The target is the CUB domain of ovochymase from Halocynthia roretzi.

Target sequence: CIQLLVLSNHEGDLSSPEYPELYGEGMLDCQWKIVLMDRTKSLNINFRFSHSQQDTAAACSLANIRISESYSDGTVGRQYGPYCGSSESILISSLHDLVVSLHNSQSQVKIGLKLEYRLE

Starting nanobody, numbered sequentially rather than by an antibody scheme: QGQLVESGGGLVQPGGSLRLSCADAGSIFSISRMAWYRQAPGKERELVARIRSDGDTKYADFVKGRFTISRDNAKSTLYLQMNSLKPEDTAMYYCARWDPGGLLAGRYWGQGTRVTVSA

Backbone model:
């Protein structure tokens, strides 16, 4: 799935349905492009990723989140992750658009997502 | 924001009952997933109960049959009937609505209503 998230409000909350309950099963490749309407402010996000699989060293290649800055010329800026374990907050402050990429190659793993943001 | 307004909170003794209401001024209530969350001081918000647009309900384990979530689509109002209240139920209670569809969807909150359960 590919989705454009345009942030015109000063703050907001997005999540998978019924978060923190894990949602959906099946293999997923999703990208969310988070676009700033006001380039004079910093985007501050708190992102959380959870999944139903018990975490092992091998699990990171099977399910992970990557986040990158997207510059206006289309080139990739600073990169964050990969993030593979459940529960820790991923805190990012950026003046650029962000691309969040979810990869899940495991058909029976449920996913929970939460994104809180604030423009400052 | 400001589209969800909770009411019905208050002070009650253990074993008592309260009925919370959440009025939604938005036009998408009838097709939206809705939920009640609560937040005790110093803790993160936790899911209490949710109800889908088709009426399907689910409850957190700590509810144990004491609370009932319901919705009235004609009045765009979400309800939480809380019975057999315990001191540990003391918290701010929030109404939540998700935009339809998607794995990452906008979630909208009301301002909350306080429930205090004390002897």

All structures and binding outcomes here are computed predictions, not measurements.

For predicted binding to the target, is the R50N variant an upgrade or a downgrade? A downgrade. In the starting nanobody, R50 of CDR2 lies against target E18 and forms a salt bridge with it. The variant has no reliable pose, but a short, neutral asparagine presumably gives up that pairing with little in return. The starting design remains the parent sequence, the best so far, on which each replacement is made.

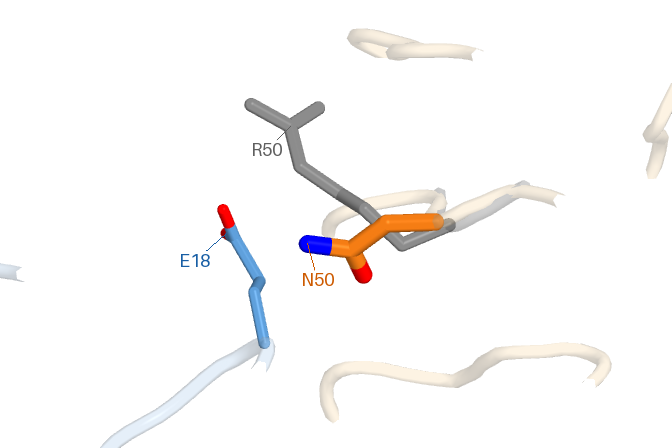
R50N overlaid on the parent's pose near target E18, with the old side chain gray, the new one orange and the target residue blue. The close-ups each come from a single predicted structure, whose polar contacts are dashed; a bond that most other predictions lack is treated as absent in the text.

Would A105L be a step backward for this binder? Yes, predicted binding worsens. A105, in CDR3, makes a backbone-to-backbone hydrogen bond with target S15. The leucine variant cannot be placed with confidence, though one plausible reading is that such closely paired backbones leave little room for a larger side chain.

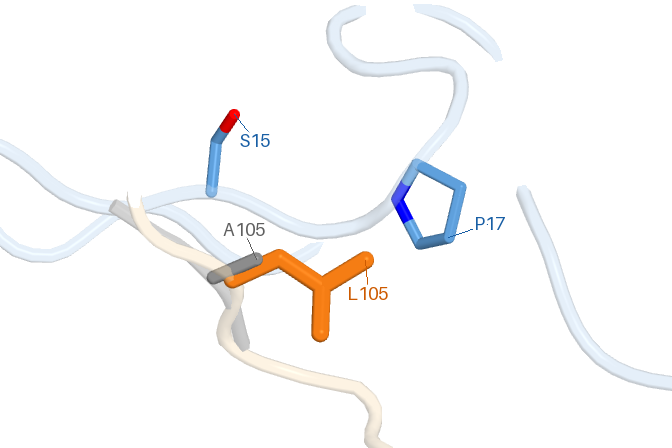
A105L beside target S15 and P17.

Is K58N expected to be affinity-enhancing or affinity-reducing? It is expected to be reducing. K58 of CDR2 rests against target E21 and pairs with its negative charge. Where asparagine would sit is uncertain, but it has neither the reach nor the charge of lysine, so losing the salt bridge is a likely cause.

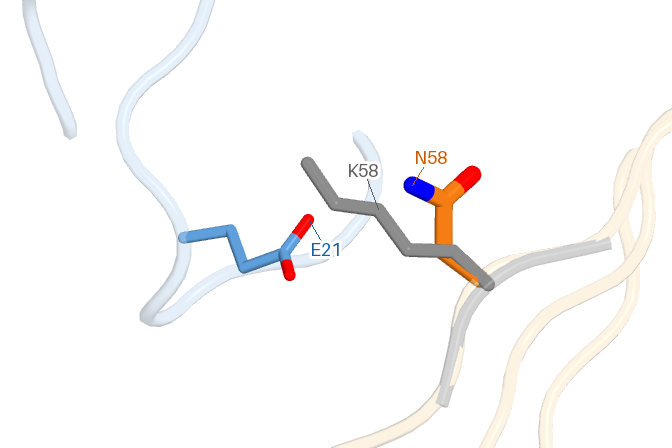
K58N overlaid on the parent's pose, with target E21.

Can the R50K variant out-bind the parent sequence? No, it is predicted to fall short, and no dependable pose emerges. Lysine keeps the positive charge that arginine offers target E18, so charge alone seems insufficient at this CDR2 position. Its amine may not reproduce the geometry of arginine's broad guanidinium group.

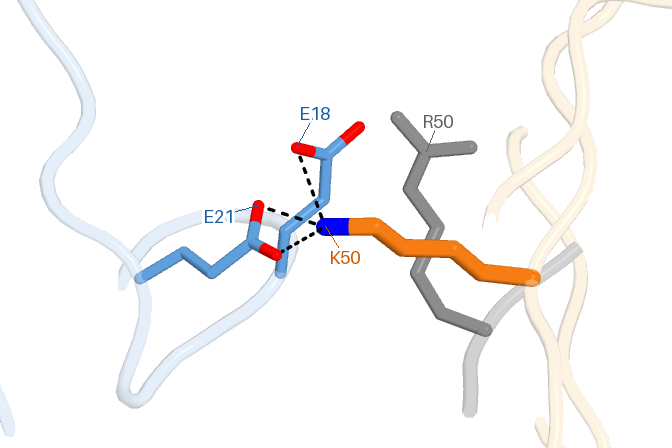
R50K with target E18 and E21.

Does the G106N variant gain or lose affinity for the target? It gains predicted affinity. G106 in CDR3 only grazes target D13 and L14, whereas asparagine settles against L14. Supplying a side chain where there was none probably improves the local fit, and may also steady the loop. G106N is carried forward into the parent sequence.

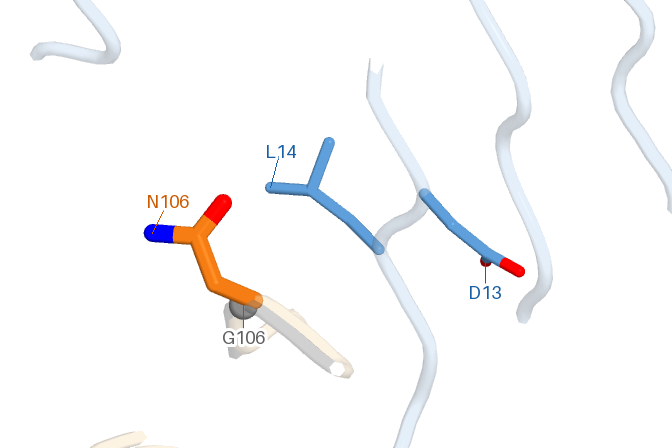
G106N beside target D13 and L14.

Is W98Y likely to be harmful to binding? Yes, it is predicted to be harmful. W98 of CDR3 hydrogen-bonds to target S15 and the backbone of S16 while lying against P17 and E18. The tyrosine variant's placement is unresolved. Although also aromatic and able to donate a hydrogen bond, tyrosine probably cannot match the indole's shape and bonding direction.

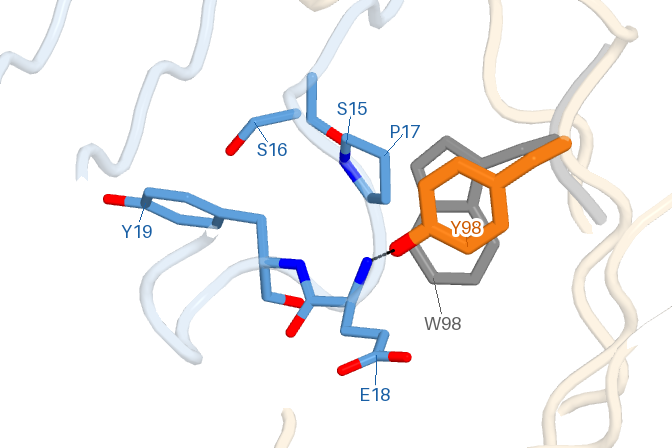
W98Y along target residues S15 to Y19.

Is the A105Y variant an upgrade or a downgrade in modelled binding? A large downgrade. The parent's alanine holds CDR3 against target S15 through its backbone, while the tyrosine variant yields no trustworthy complex. Together with the leucine result, this suggests that bulk here obstructs the close approach of the chains.

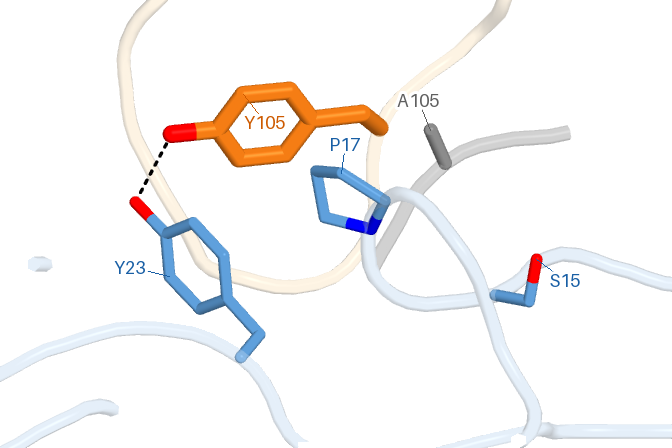
A105Y with target S15, P17 and Y23.

Would W98A set this binder back? Yes, predicted binding worsens sharply. Alanine removes the entire ring system with which this CDR3 residue covers target P17 and E18, beside its hydrogen bonds to S15 and S16. No new contacts can be assigned reliably, but a methyl group would presumably leave much of that surface bare.

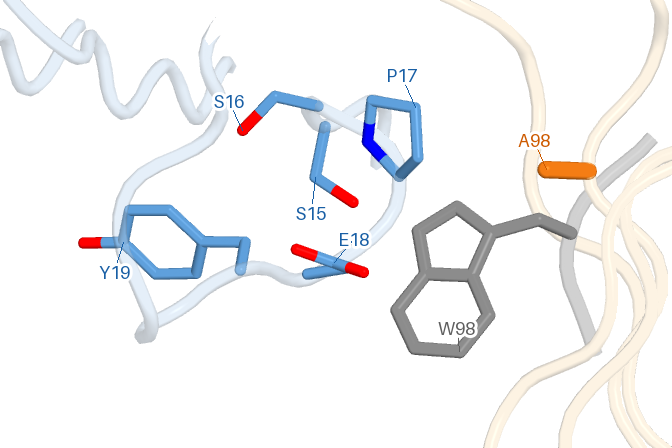
W98A beside target residues S15 to Y19.

Is L103F expected to enhance or reduce affinity? It is expected to enhance it. L103 in CDR3 touches target Y23, W32 and L113 and shares a backbone hydrogen bond with S16. Phenylalanine loses that bond but keeps those neighbors and also packs against target S16, P17, M27 and I111. Next door, binder L104 gains a backbone hydrogen bond to target Q3 and contact with L5. The broader ring appears to fill this largely hydrophobic patch better. L103F joins G106N in the parent sequence.

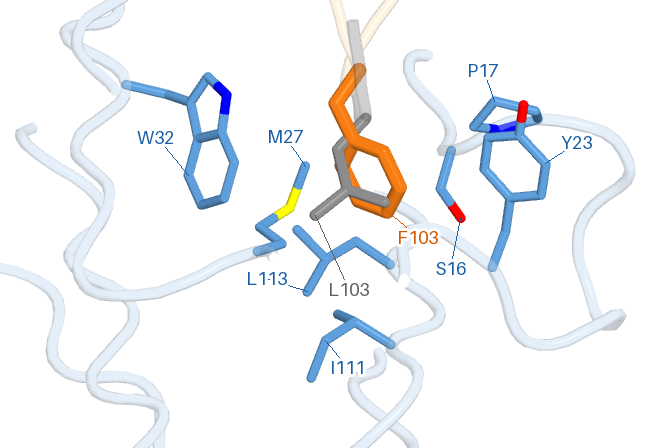
L103F among target S16, P17, Y23, M27, W32, I111 and L113.

Can the L104Y variant bind more tightly than the parent sequence? No, it is predicted to fall far short. L104 of CDR3 nestles among target L5, L14, S15 and W32, with a backbone hydrogen bond to Q3. Modelling finds no convincing arrangement for tyrosine, whose longer, hydroxyl-tipped side chain may not fit this mostly nonpolar space.

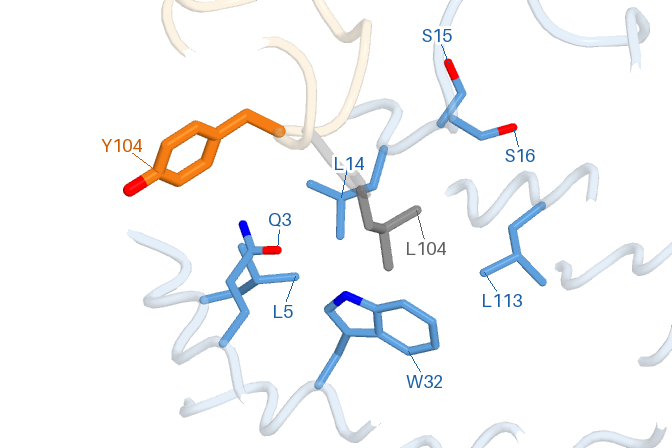
L104Y overlaid on the parent's pose, with target Q3, L5, L14, S15 and W32.

Does the R107N variant gain or lose affinity? It loses a great deal, according to the prediction. R107 in CDR3 engages target D13 through a backbone hydrogen bond, packing and a salt bridge. The variant's pose is uncertain, but short, neutral asparagine cannot supply the charge pairing, which probably contributes to the loss.

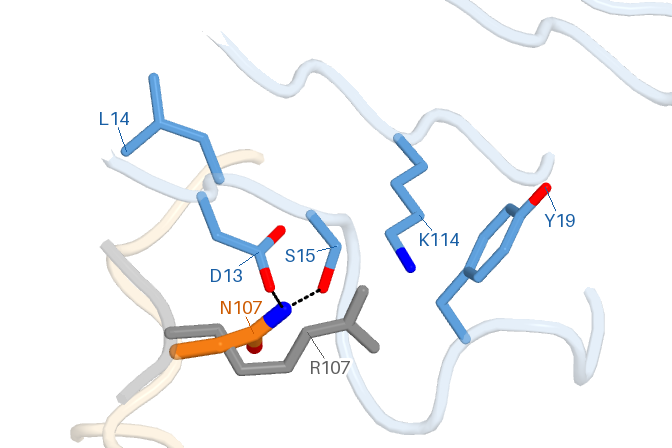
R107N near target D13, L14, S15, Y19 and K114.

Is F103I likely to hurt binding? Yes, it is predicted to hurt. Isoleucine restores the CDR3 backbone hydrogen bond with target S16, but packs only against Y23 and L28, giving up most of phenylalanine's hydrophobic neighbors. Binder L104 also loses its hold on target Q3 and L5. Broad packing seems to be worth more here than the recovered bond.

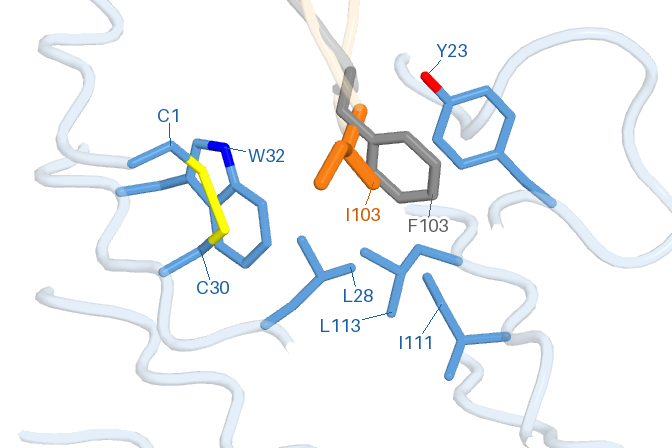
F103I with target Y23, L28, W32, I111 and L113.

For computed binding, is the W98L variant an upgrade or a downgrade? A steep downgrade. Leucine at this CDR3 position still touches target P17, but loses E18 and the hydrogen bonds to S15 and S16. Elsewhere, binder L47, R50 and F103 lose packing against target E21, E18 and M27, respectively, while binder F103 and L104 pick up target L28 and L113. Hydrophobicity alone apparently cannot stand in for tryptophan's flat face and hydrogen bonding.

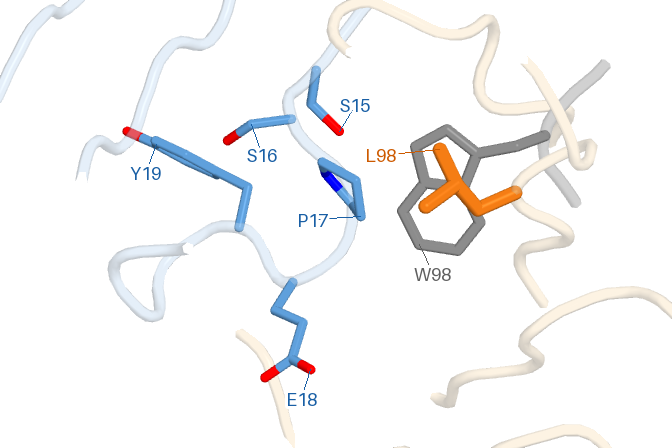
W98L alongside target residues S15 to Y19.

Would A105G be a step backward? Yes, modelled binding becomes much worse. Glycine keeps the CDR3 backbone hydrogen bond with target S15, yet neighboring binder L104 trades its contacts with target Q3 and L5 for packing against L113. These shifts do not clearly explain so large a drop. Alanine's methyl group may restrain the loop in a way that flexible glycine cannot.

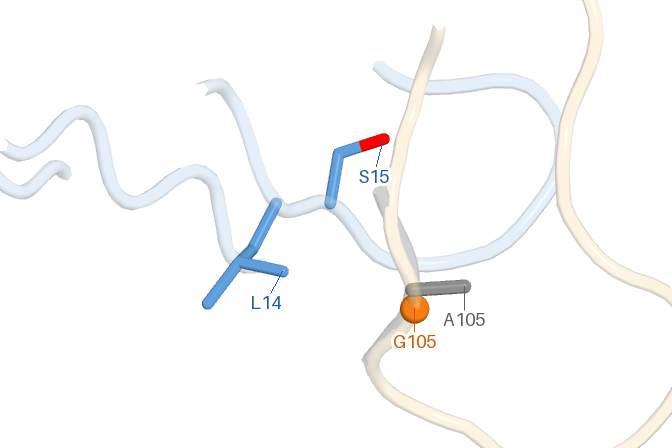
A105G beside target L14 and S15.

Should R107F be affinity-enhancing or affinity-reducing? It is expected to be reducing. Phenylalanine preserves this CDR3 residue's backbone bond and packing with target D13, and adds contact with L14. However, the salt bridge disappears, as do the hydrogen bond from binder W109 to target D13 and the contact of binder L47 with target E21. The added packing seems too little to repay those losses.

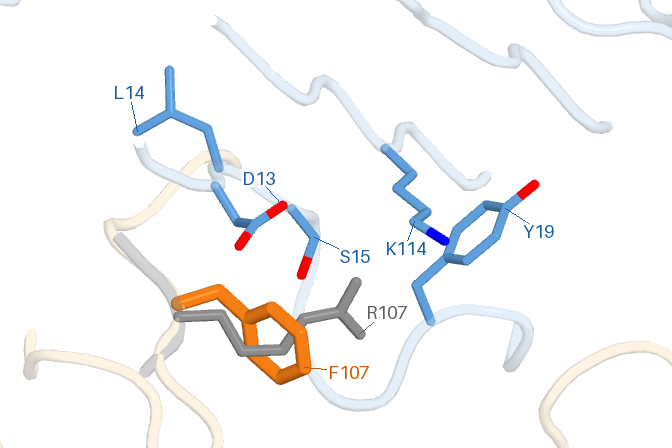
R107F near target D13, L14, S15, Y19 and K114.

Can the N106M variant out-bind the parent sequence? No, its computed binding falls short. Methionine retains the CDR3 contact with target L14 and reaches Y117 as well. Meanwhile, target L113 switches from binder F103 to binder L104, which loses its backbone hydrogen bond to target Q3. The longer side chain may win its extra contact by unsettling the rest of the loop.

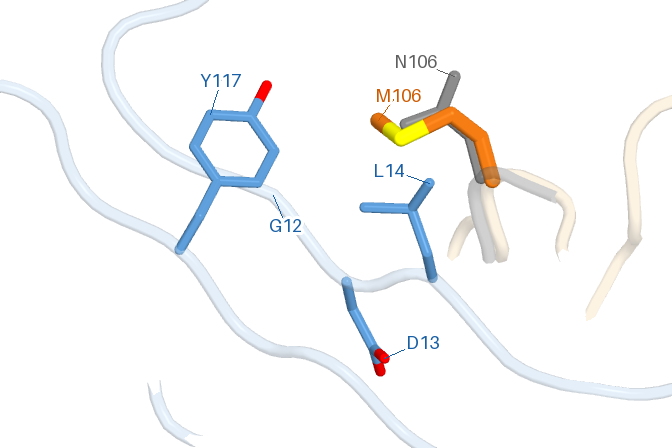
N106M with target G12, D13, L14 and Y117.

Is affinity gained or lost in the F103Y variant? Predicted affinity is lost. Tyrosine at this CDR3 position still meets target Y23 and M27 and newly touches C1, but no longer packs against S16, P17, W32, I111 or L113. A hydroxyl is costly to bury without a partner, which may push the ring away from the hydrophobic patch.

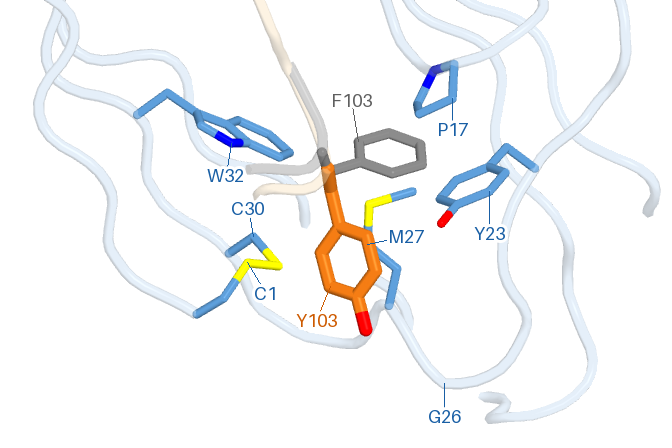
F103Y among target C1, P17, Y23, M27 and W32.

Is R50G likely to be harmful to binding? No, it is predicted to be beneficial. In the current parent sequence, R50 of CDR2 lies against target E18 without the salt bridge seen in the starting design. Glycine hardly reaches E18, and the binder's framework residue L47 now packs there, although binder F103 loses contact with target W32. Removing a bulky side chain that no longer forms a salt bridge may let the surfaces settle together. Asparagine and lysine replace an arginine that still has that bridge, which could explain their different outcomes. R50G is carried forward.

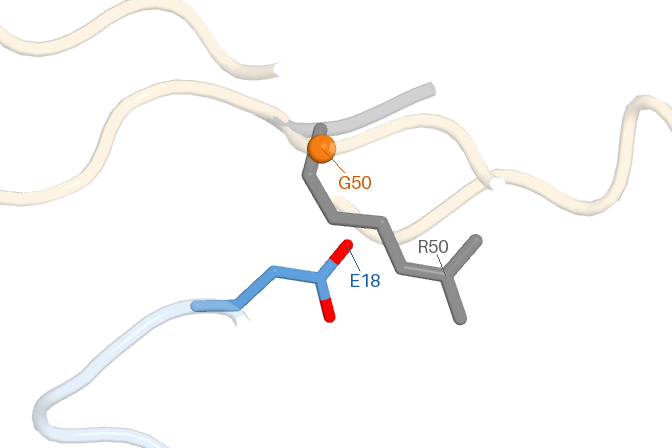
R50G beside target E18.

Is the R107G variant an upgrade or a downgrade in predicted binding? A major downgrade. Glycine strips away the CDR3 side chain that packs against target D13 and pairs with its charge, and no credible pose remains. Added flexibility may also disturb the backbone hydrogen bond to D13. The parent sequence keeps R107.

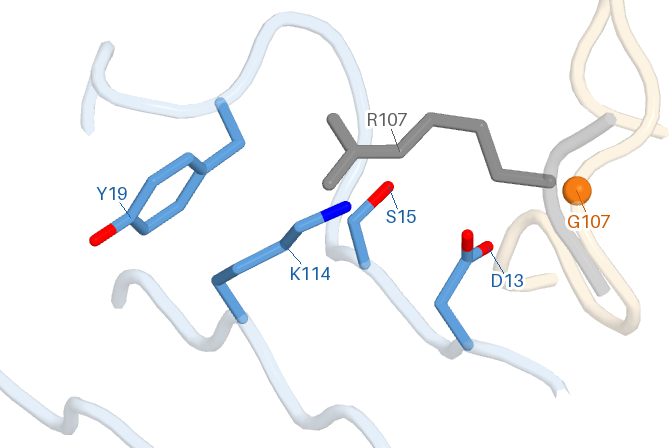
R107G near target D13, S15, Y19 and K114.

The best design in this ranked series combines R50G, L103F and G106N. It is predicted to bind far better than the starting nanobody, with moderate confidence in the modelled interface.

Final sequence: QGQLVESGGGLVQPGGSLRLSCADAGSIFSISRMAWYRQAPGKERELVAGIRSDGDTKYADFVKGRFTISRDNAKSTLYLQMNSLKPEDTAMYYCARWDPGGFLANRYWGQGTRVTVSA

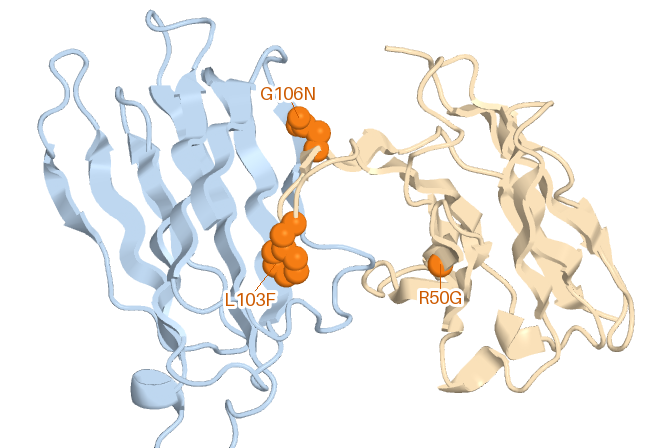
The whole final complex, with the target pale blue, the binder pale orange and the replacements R50G, L103F and G106N marked by orange spheres.

For this target, the predictions favor an interface carried mainly by CDR3. Tryptophan at binder position 98 combines hydrogen bonding and packing along target S15 to E18. Phenylalanine at 103 covers the hydrophobic patch around target Y23, M27 and I111, while leucine at 104 fits among target L5, L14 and W32. Alanine at 105 suits the backbone pairing with target S15, asparagine at 106 adds modest packing against target L14, and arginine at 107 complements target D13.

Outside CDR3, they favor a long, positive side chain at binder position 58, facing target E21, and glycine at 50 once F103 and N106 are present. The binder's R33, Y37, E44, L47 and W109 also contact the target, though no variant tests them. The replacements predicted to be worth avoiding are smaller residues at 98, isoleucine or tyrosine at 103, tyrosine at 104, either bulk or glycine at 105, methionine at 106, neutral residues at 58 or 107, and, at least in the starting design, asparagine or lysine at 50.